# Editing a Minibinder Against an ANTAR Domain-Containing Protein

The target was a protein containing an ANTAR domain, a module known for binding RNA. The site was a largely helical surface near its C-terminus, with nonpolar residues bordered by charged and polar ones.

Target sequence: MLNSRQEEIINILREYPYTFSRQLVERLGISRARLNQLMIPLIKNNMVKMEGHARATCYSLAKQKKANFRVLELENAKLKKQVKELQRQLEDRKIIERAKEILMAQFDIRPTEAYRKLQEQSMSRRKSMRQVAESILGAYEV

Starting binder: SETTMERLIKAFNRLMRLLQKAKENPDKAWLFKFFAYLAAENSMRLFKELNGDSDESEEFNEAIYALLRANGVI

Predicted complex (target, then binder):
């Protein structure tokens, strides 16, 4: 993968987005020829971008900023999906509780029994608890 | 303020109305039969409250179960 010198190069470029080859040579304590050899695979794998030529050559992280932004975008999309799922689960709970309250009030049964009756209908009809609850709500116009 | 007898009459009338609704609404018959079963259980509890563990309560329960069977609830 990356050797320790290549990791050090990446860390320097993370702190200093545009670094001349001379600065890297001085900081790493290596020859320019050795630096060039270390850079070949980093450039080939799109980890580092080289600009300029000769003594004016500078390096920057290629796509590192774009890669970090893309990772953040994917994490945000995942979190939004998780929030949507939690919101759906809470809405299901509210609907089920409303149906349970109707059964308790209309048929004078205790909360645990009302929930058990909903579960029995859900299983016997092969419907979700929410679907059974919605049918009950529809019949009583809450 | 409502007496047990008054609650029983209401529960039994609800049972009869729900059995009729199940007949009138074949597409929702399962739902009205489910409600009818609950009203039947309420009626049997209230009758037992009035009459205790007695022959009359057993006869009432048997009549309620027969009614439920005749209407396809159980």

The 74-residue binder faced the site with its second helix and part of its first. Residues numbered above 100 belong to the target. All structures and binding outcomes here were computed, and none was measured.

## 1. W30→N

Binder W30 lay against target R125 and S135. In the W30→N variant, predicted recognition of the target was poorer than in the starting design. No reliable pose emerged, perhaps because a small amide could not cover the same surface as an indole.

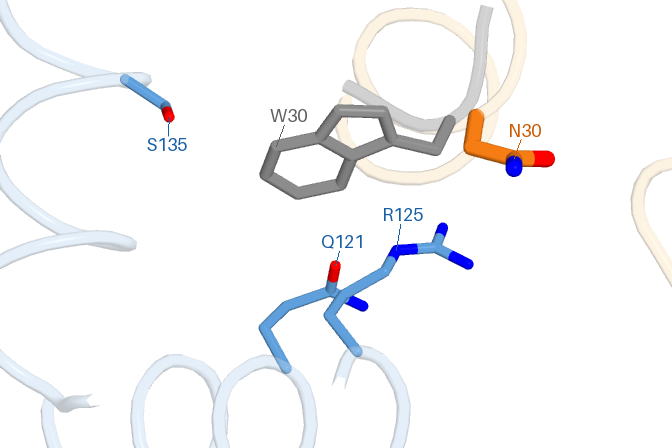
W30→N near target Q121, R125 and S135, with the old side chain gray, the new one orange and target residues blue. The close-ups each come from a single predicted structure, whose polar contacts are dashed; the text counts only contacts that most of the models share.

## 2. W30→G + L31→M + F34→Y

Alongside W30, binder L31 touched target S135 and I136, while F34 touched L103, K117 and Q121. With these edits, the binder's predicted hold loosened, and its placement became uncertain. Losing the indole again was a plausible cause, though any of the three could have contributed.

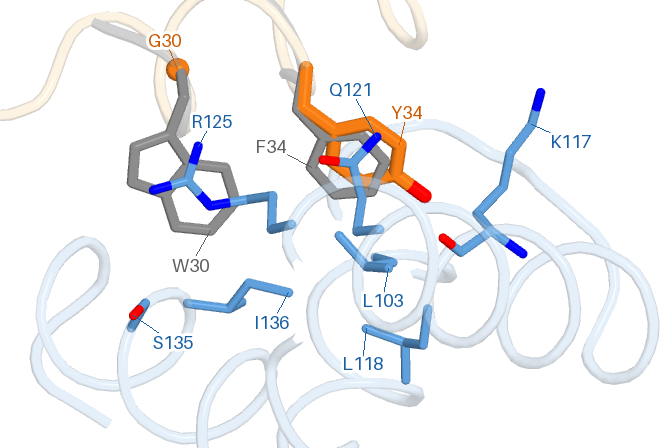
F34→Y and W30→G, overlaid on the earlier pose, near target K117, Q121 and R125.

## 3. E41→Y

Binder E41 formed a salt bridge with target K117 but also sat near the like-charged E113. The binder bearing E41→Y was predicted to stick worse than the best design so far. Its docking was unresolved, suggesting that the salt bridge mattered more than the repulsion.

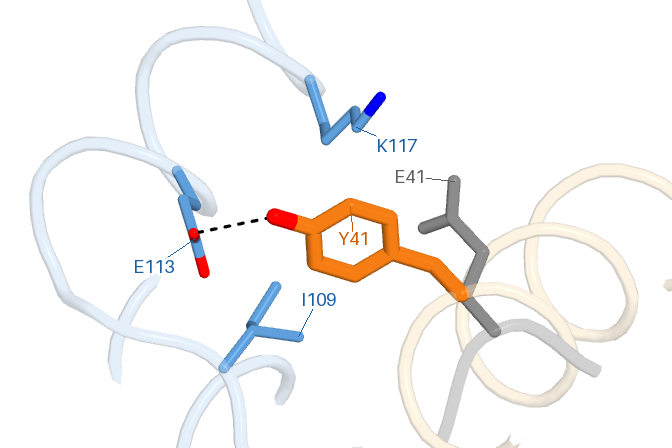
E41→Y beside target I109, E113 and K117.

## 4. R14→K + F35→Y + A39→E

Binder R14 hydrogen-bonded to target Q106, and both R14 and A39 touched F107. F35 nestled among L103, F107, I136, A139 and Y140. Together, the edits produced looser predicted binding, with no dependable pose. A hydroxyl and a carboxylate may have been costly to bury on this nonpolar patch.

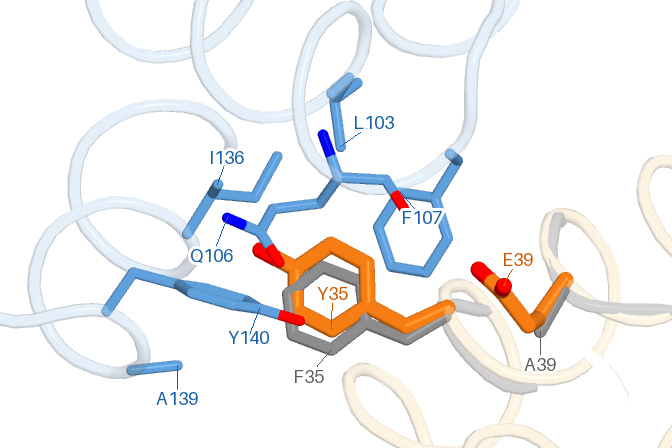
F35→Y and A39→E, overlaid on the earlier pose, near target L103, F107 and Y140.

## 5. F35→S

This edit changed only F35, the binder's ring in that patch. Judged against the best design so far, F35→S diminished predicted binding. The binder could not be placed with confidence; serine was probably too small and polar for the space.

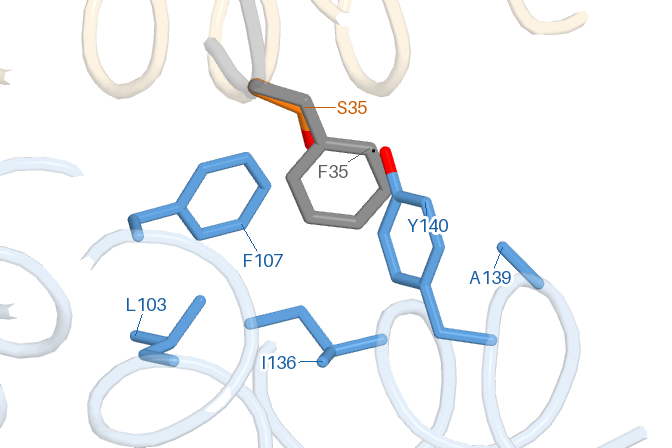
F35→S among target L103, F107, I136, A139 and Y140.

## 6. L38→G + E41→Q + R45→K

Binder L38 rested on target F107 and K117, E41 paired with K117, and R45 hydrogen-bonded to the backbone of F107 and D108. In this variant, predicted recognition was poorer, and no clear pose formed. Nonpolar bulk, a charge and a guanidinium group disappeared together, so their costs could not be separated.

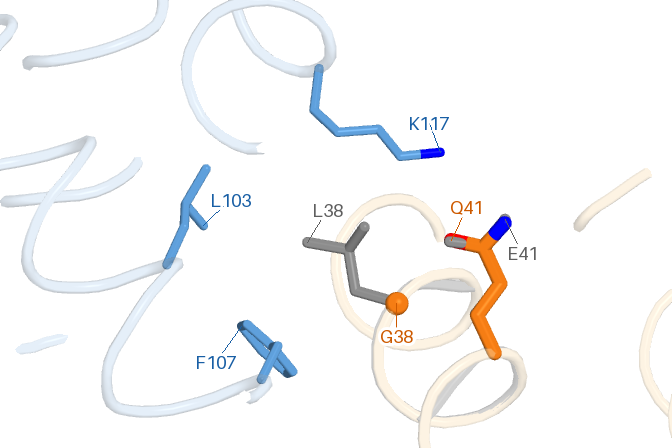
L38→G and E41→Q, overlaid on the earlier pose, near target L103, F107 and K117.

## 7. R14→H + N42→H

Binder R14 contacted target Q106 and F107, while N42 only grazed F107 and D108. With both edits present, the predicted hold tightened, and they were carried forward. H14 gave up the Q106 hydrogen bond but stayed on F107, and H42 settled against F107 and D108. Flat imidazole rings may have suited this meeting of aromatic and polar surfaces, though neither edit was tested alone.

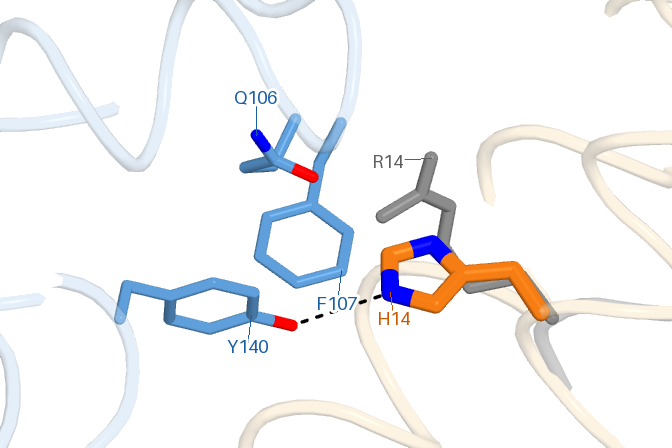
R14→H near target Q106, F107 and Y140.

## 8. F35→Y + L38→N

Binder F35 and L38 both touched target F107, with L38 also reaching K117. The binder bearing these edits was predicted to stick far worse than the best design so far. No trustworthy pose remained, plausibly because both put polar groups into the nonpolar center of the interface.

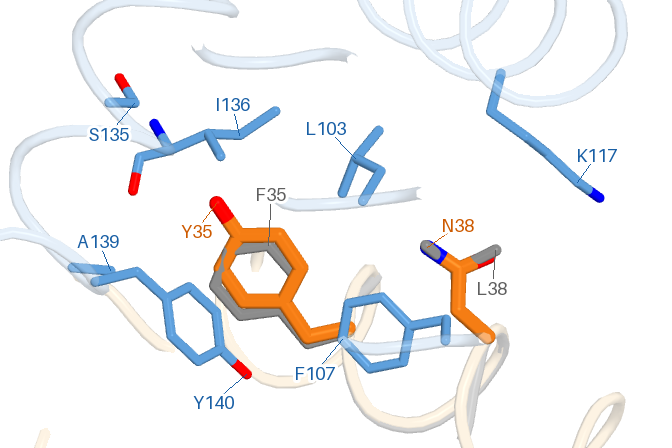
F35→Y and L38→N, overlaid on the earlier pose, near target L103, F107 and K117.

## 9. E41→L + R45→K

Binder E41 supplied the salt bridge to target K117, and R45 the backbone hydrogen bonding at F107 and D108. The pair produced looser predicted binding and an uncertain pose. Every replacement of E41 had removed its charge, which could explain this result without any contribution from R45→K.

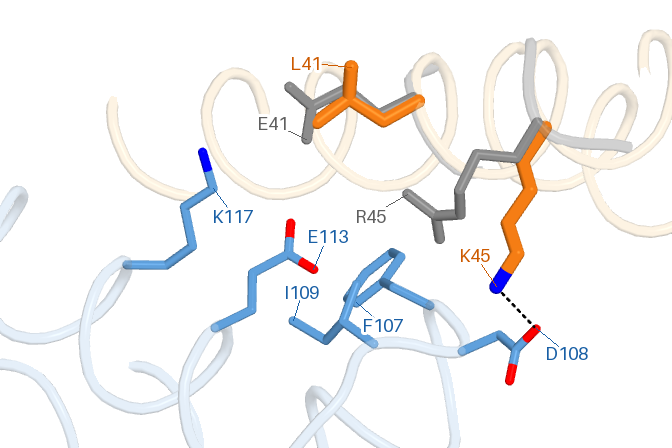
R45→K and E41→L near target F107, D108, E113 and K117.

## 10. F32→Y + F35→L + Y65→D

Binder F35 filled the nonpolar patch, whereas F32 and Y65 had no steady target contact. Judged against the best design so far, these edits improved predicted binding, and all were kept.

L35 retained only F107 and Y140, and Y32 brushed A139. Elsewhere, H14 gained contact with Q106 and Y140, and W30 with K127, while F34 lost L103. Leucine, nonpolar unlike serine and lacking tyrosine's hydroxyl, may have let the binder settle differently, but no edit could be credited individually.

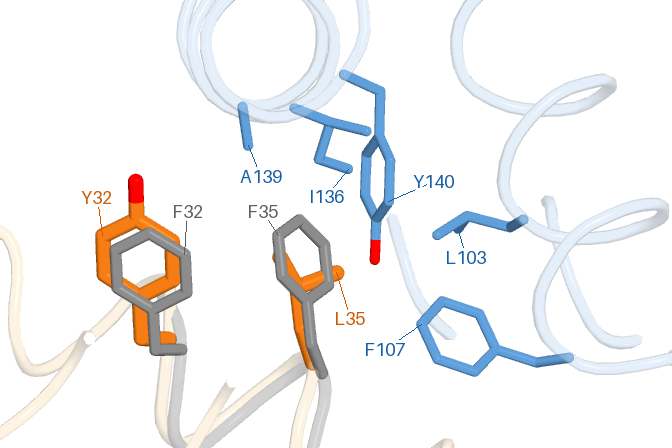
F35→L and F32→Y near target F107, A139 and Y140.

## 11. L18→T + Y37→V

Binder L18 leaned on target F107, and Y37 skimmed K117. In this variant, predicted recognition was poorer. Neither new residue kept a steady target contact, probably because both were shorter.

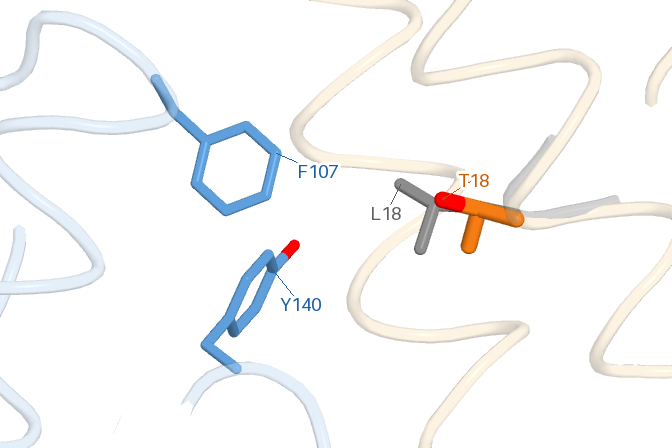
L18→T near target F107 and Y140.

## 12. L18→V

Here only L18, the binder's leucine against target F107, changed. With L18→V present, the predicted hold loosened. Valine was nonpolar yet lost the contact just as threonine had, suggesting that leucine's reach mattered.

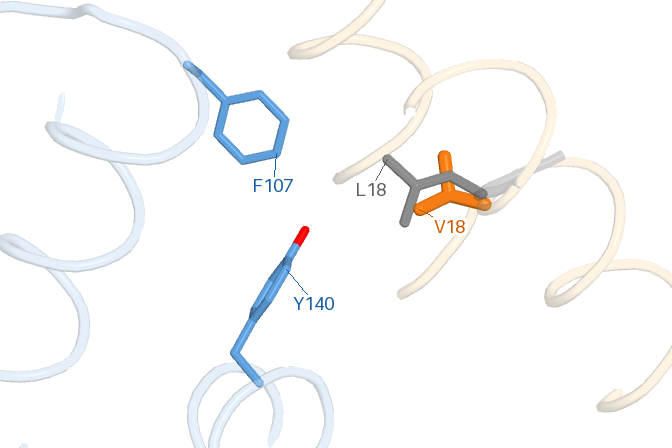
L18→V near target F107 and Y140.

## 13. F34→L

Binder F34 lay across target K117 and Q121. The binder bearing F34→L was predicted to stick far worse than the best design so far. L34 kept only Q121, and both the W30 contact with K127 and the E41 salt bridge with K117 vanished. The phenyl ring may have positioned K117 and steadied this side of the interface.

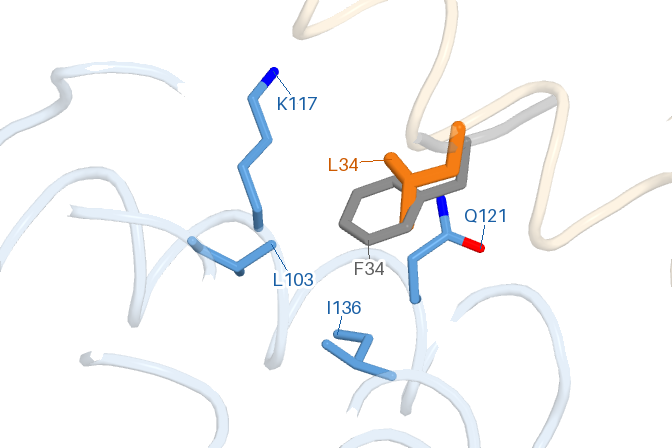
F34→L among target L103, K117, Q121 and I136.

## 14. H14→Y + H42→L

Binder H14 touched target Q106, F107 and Y140, now hydrogen-bonding to Y140, while H42 touched F107 and D108. These edits produced far looser predicted binding, without a credible pose. Tyrosine may have been too bulky, or leucine ill suited beside charged D108.

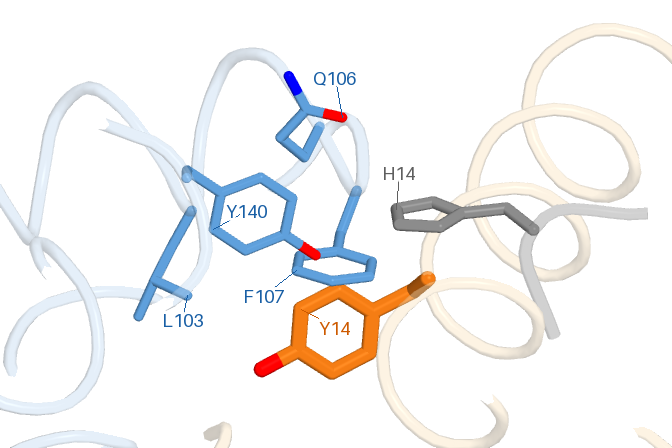
H14→Y, overlaid on the earlier pose, near target Q106, F107 and Y140.

## 15. F47→S

Binder F47, in the second helix, had no steady target contact. Judged against the best design so far, F47→S improved predicted binding and was retained. S47 made no steady contact either, so the contacts did not explain the gain.

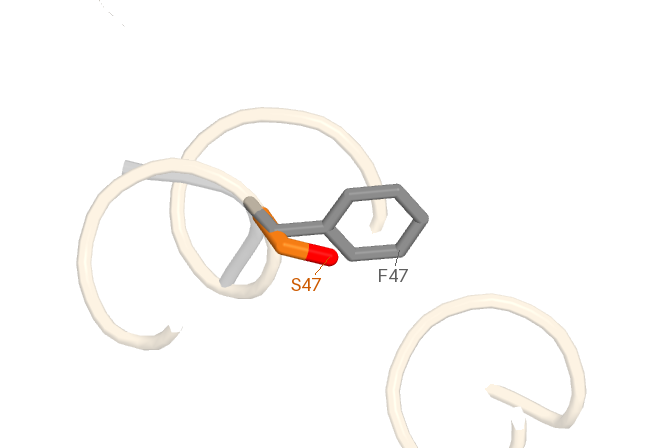
F47→S, with no target residue close enough to draw.

## 16. A63→E

Binder A63, in the third helix, also lacked steady target contact. In the A63→E variant, predicted recognition was better, and the edit was carried forward. E63 likewise stayed off the target, leaving the reason unclear.

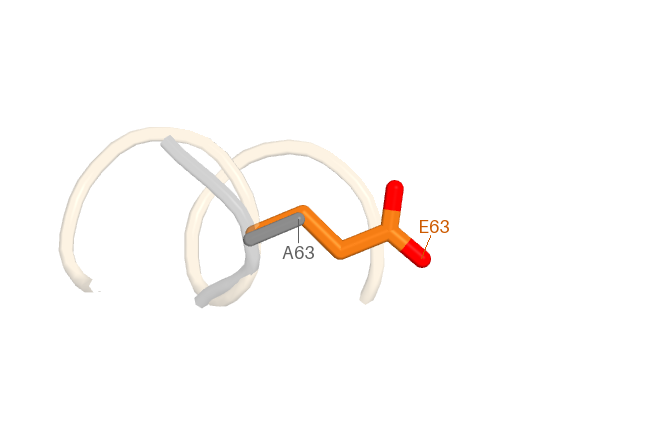
A63→E, with no target residue near enough to show.

## 17. F34→K + A39→L + H42→M

Binder F34 touched target K117 and Q121, A39 touched F107, and H42 touched F107 and D108. With these edits, the predicted hold loosened greatly, and no convincing pose remained. Losing the F34 ring had been costly before; lysine might also have repelled K117, and leucine might have crowded F107.

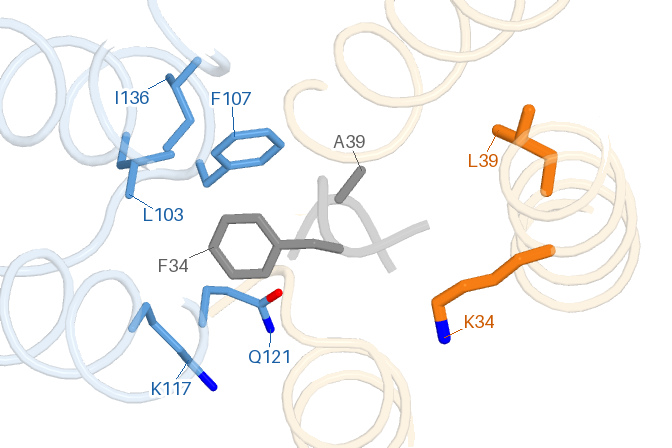
F34→K and A39→L, overlaid on the earlier pose, near target F107, K117 and Q121.

## What the target wanted

Design 16 was the overall best, carrying R14→H + F32→Y + F35→L + N42→H + F47→S + A63→E + Y65→D. Its predicted binding was far better than the start's, and its interface was confidently modelled.

Final binder: SETTMERLIKAFNHLMRLLQKAKENPDKAWLYKFLAYLAAEHSMRLSKELNGDSDESEEFNEEIDALLRANGVI

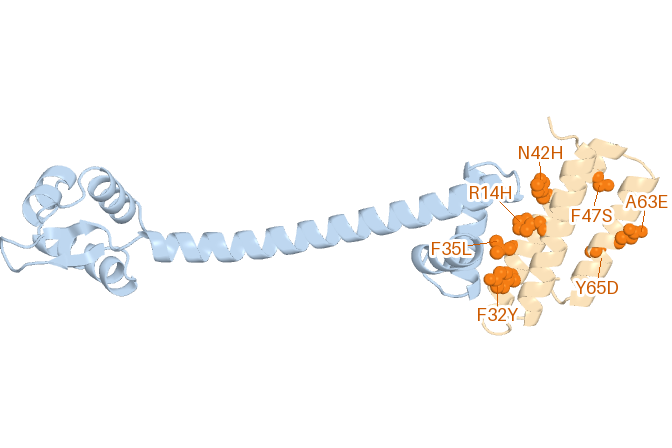
The final complex, with the target pale blue, the binder pale orange and side chains differing from the start as orange spheres.

The predictions favored surrounding target F107 with nonpolar side chains at binder positions 18, 35, 38 and 39, flanked by histidines at 14 and 42. Position 18 needed leucine's reach, while 35 accepted leucine or phenylalanine. Along the neighboring surface, they favored the large rings of W30 and F34, with E41 pairing with target K117.

L31 on I136, Y32 on A139 and R45 bonded to the target backbone completed the interface, though none was tested alone. Edits away from the site could also help, for reasons the contacts did not reveal. The predictions argued against shrinking residues 18, 30 or 34, removing the charge at 41, or placing polar groups in the nonpolar center around F107.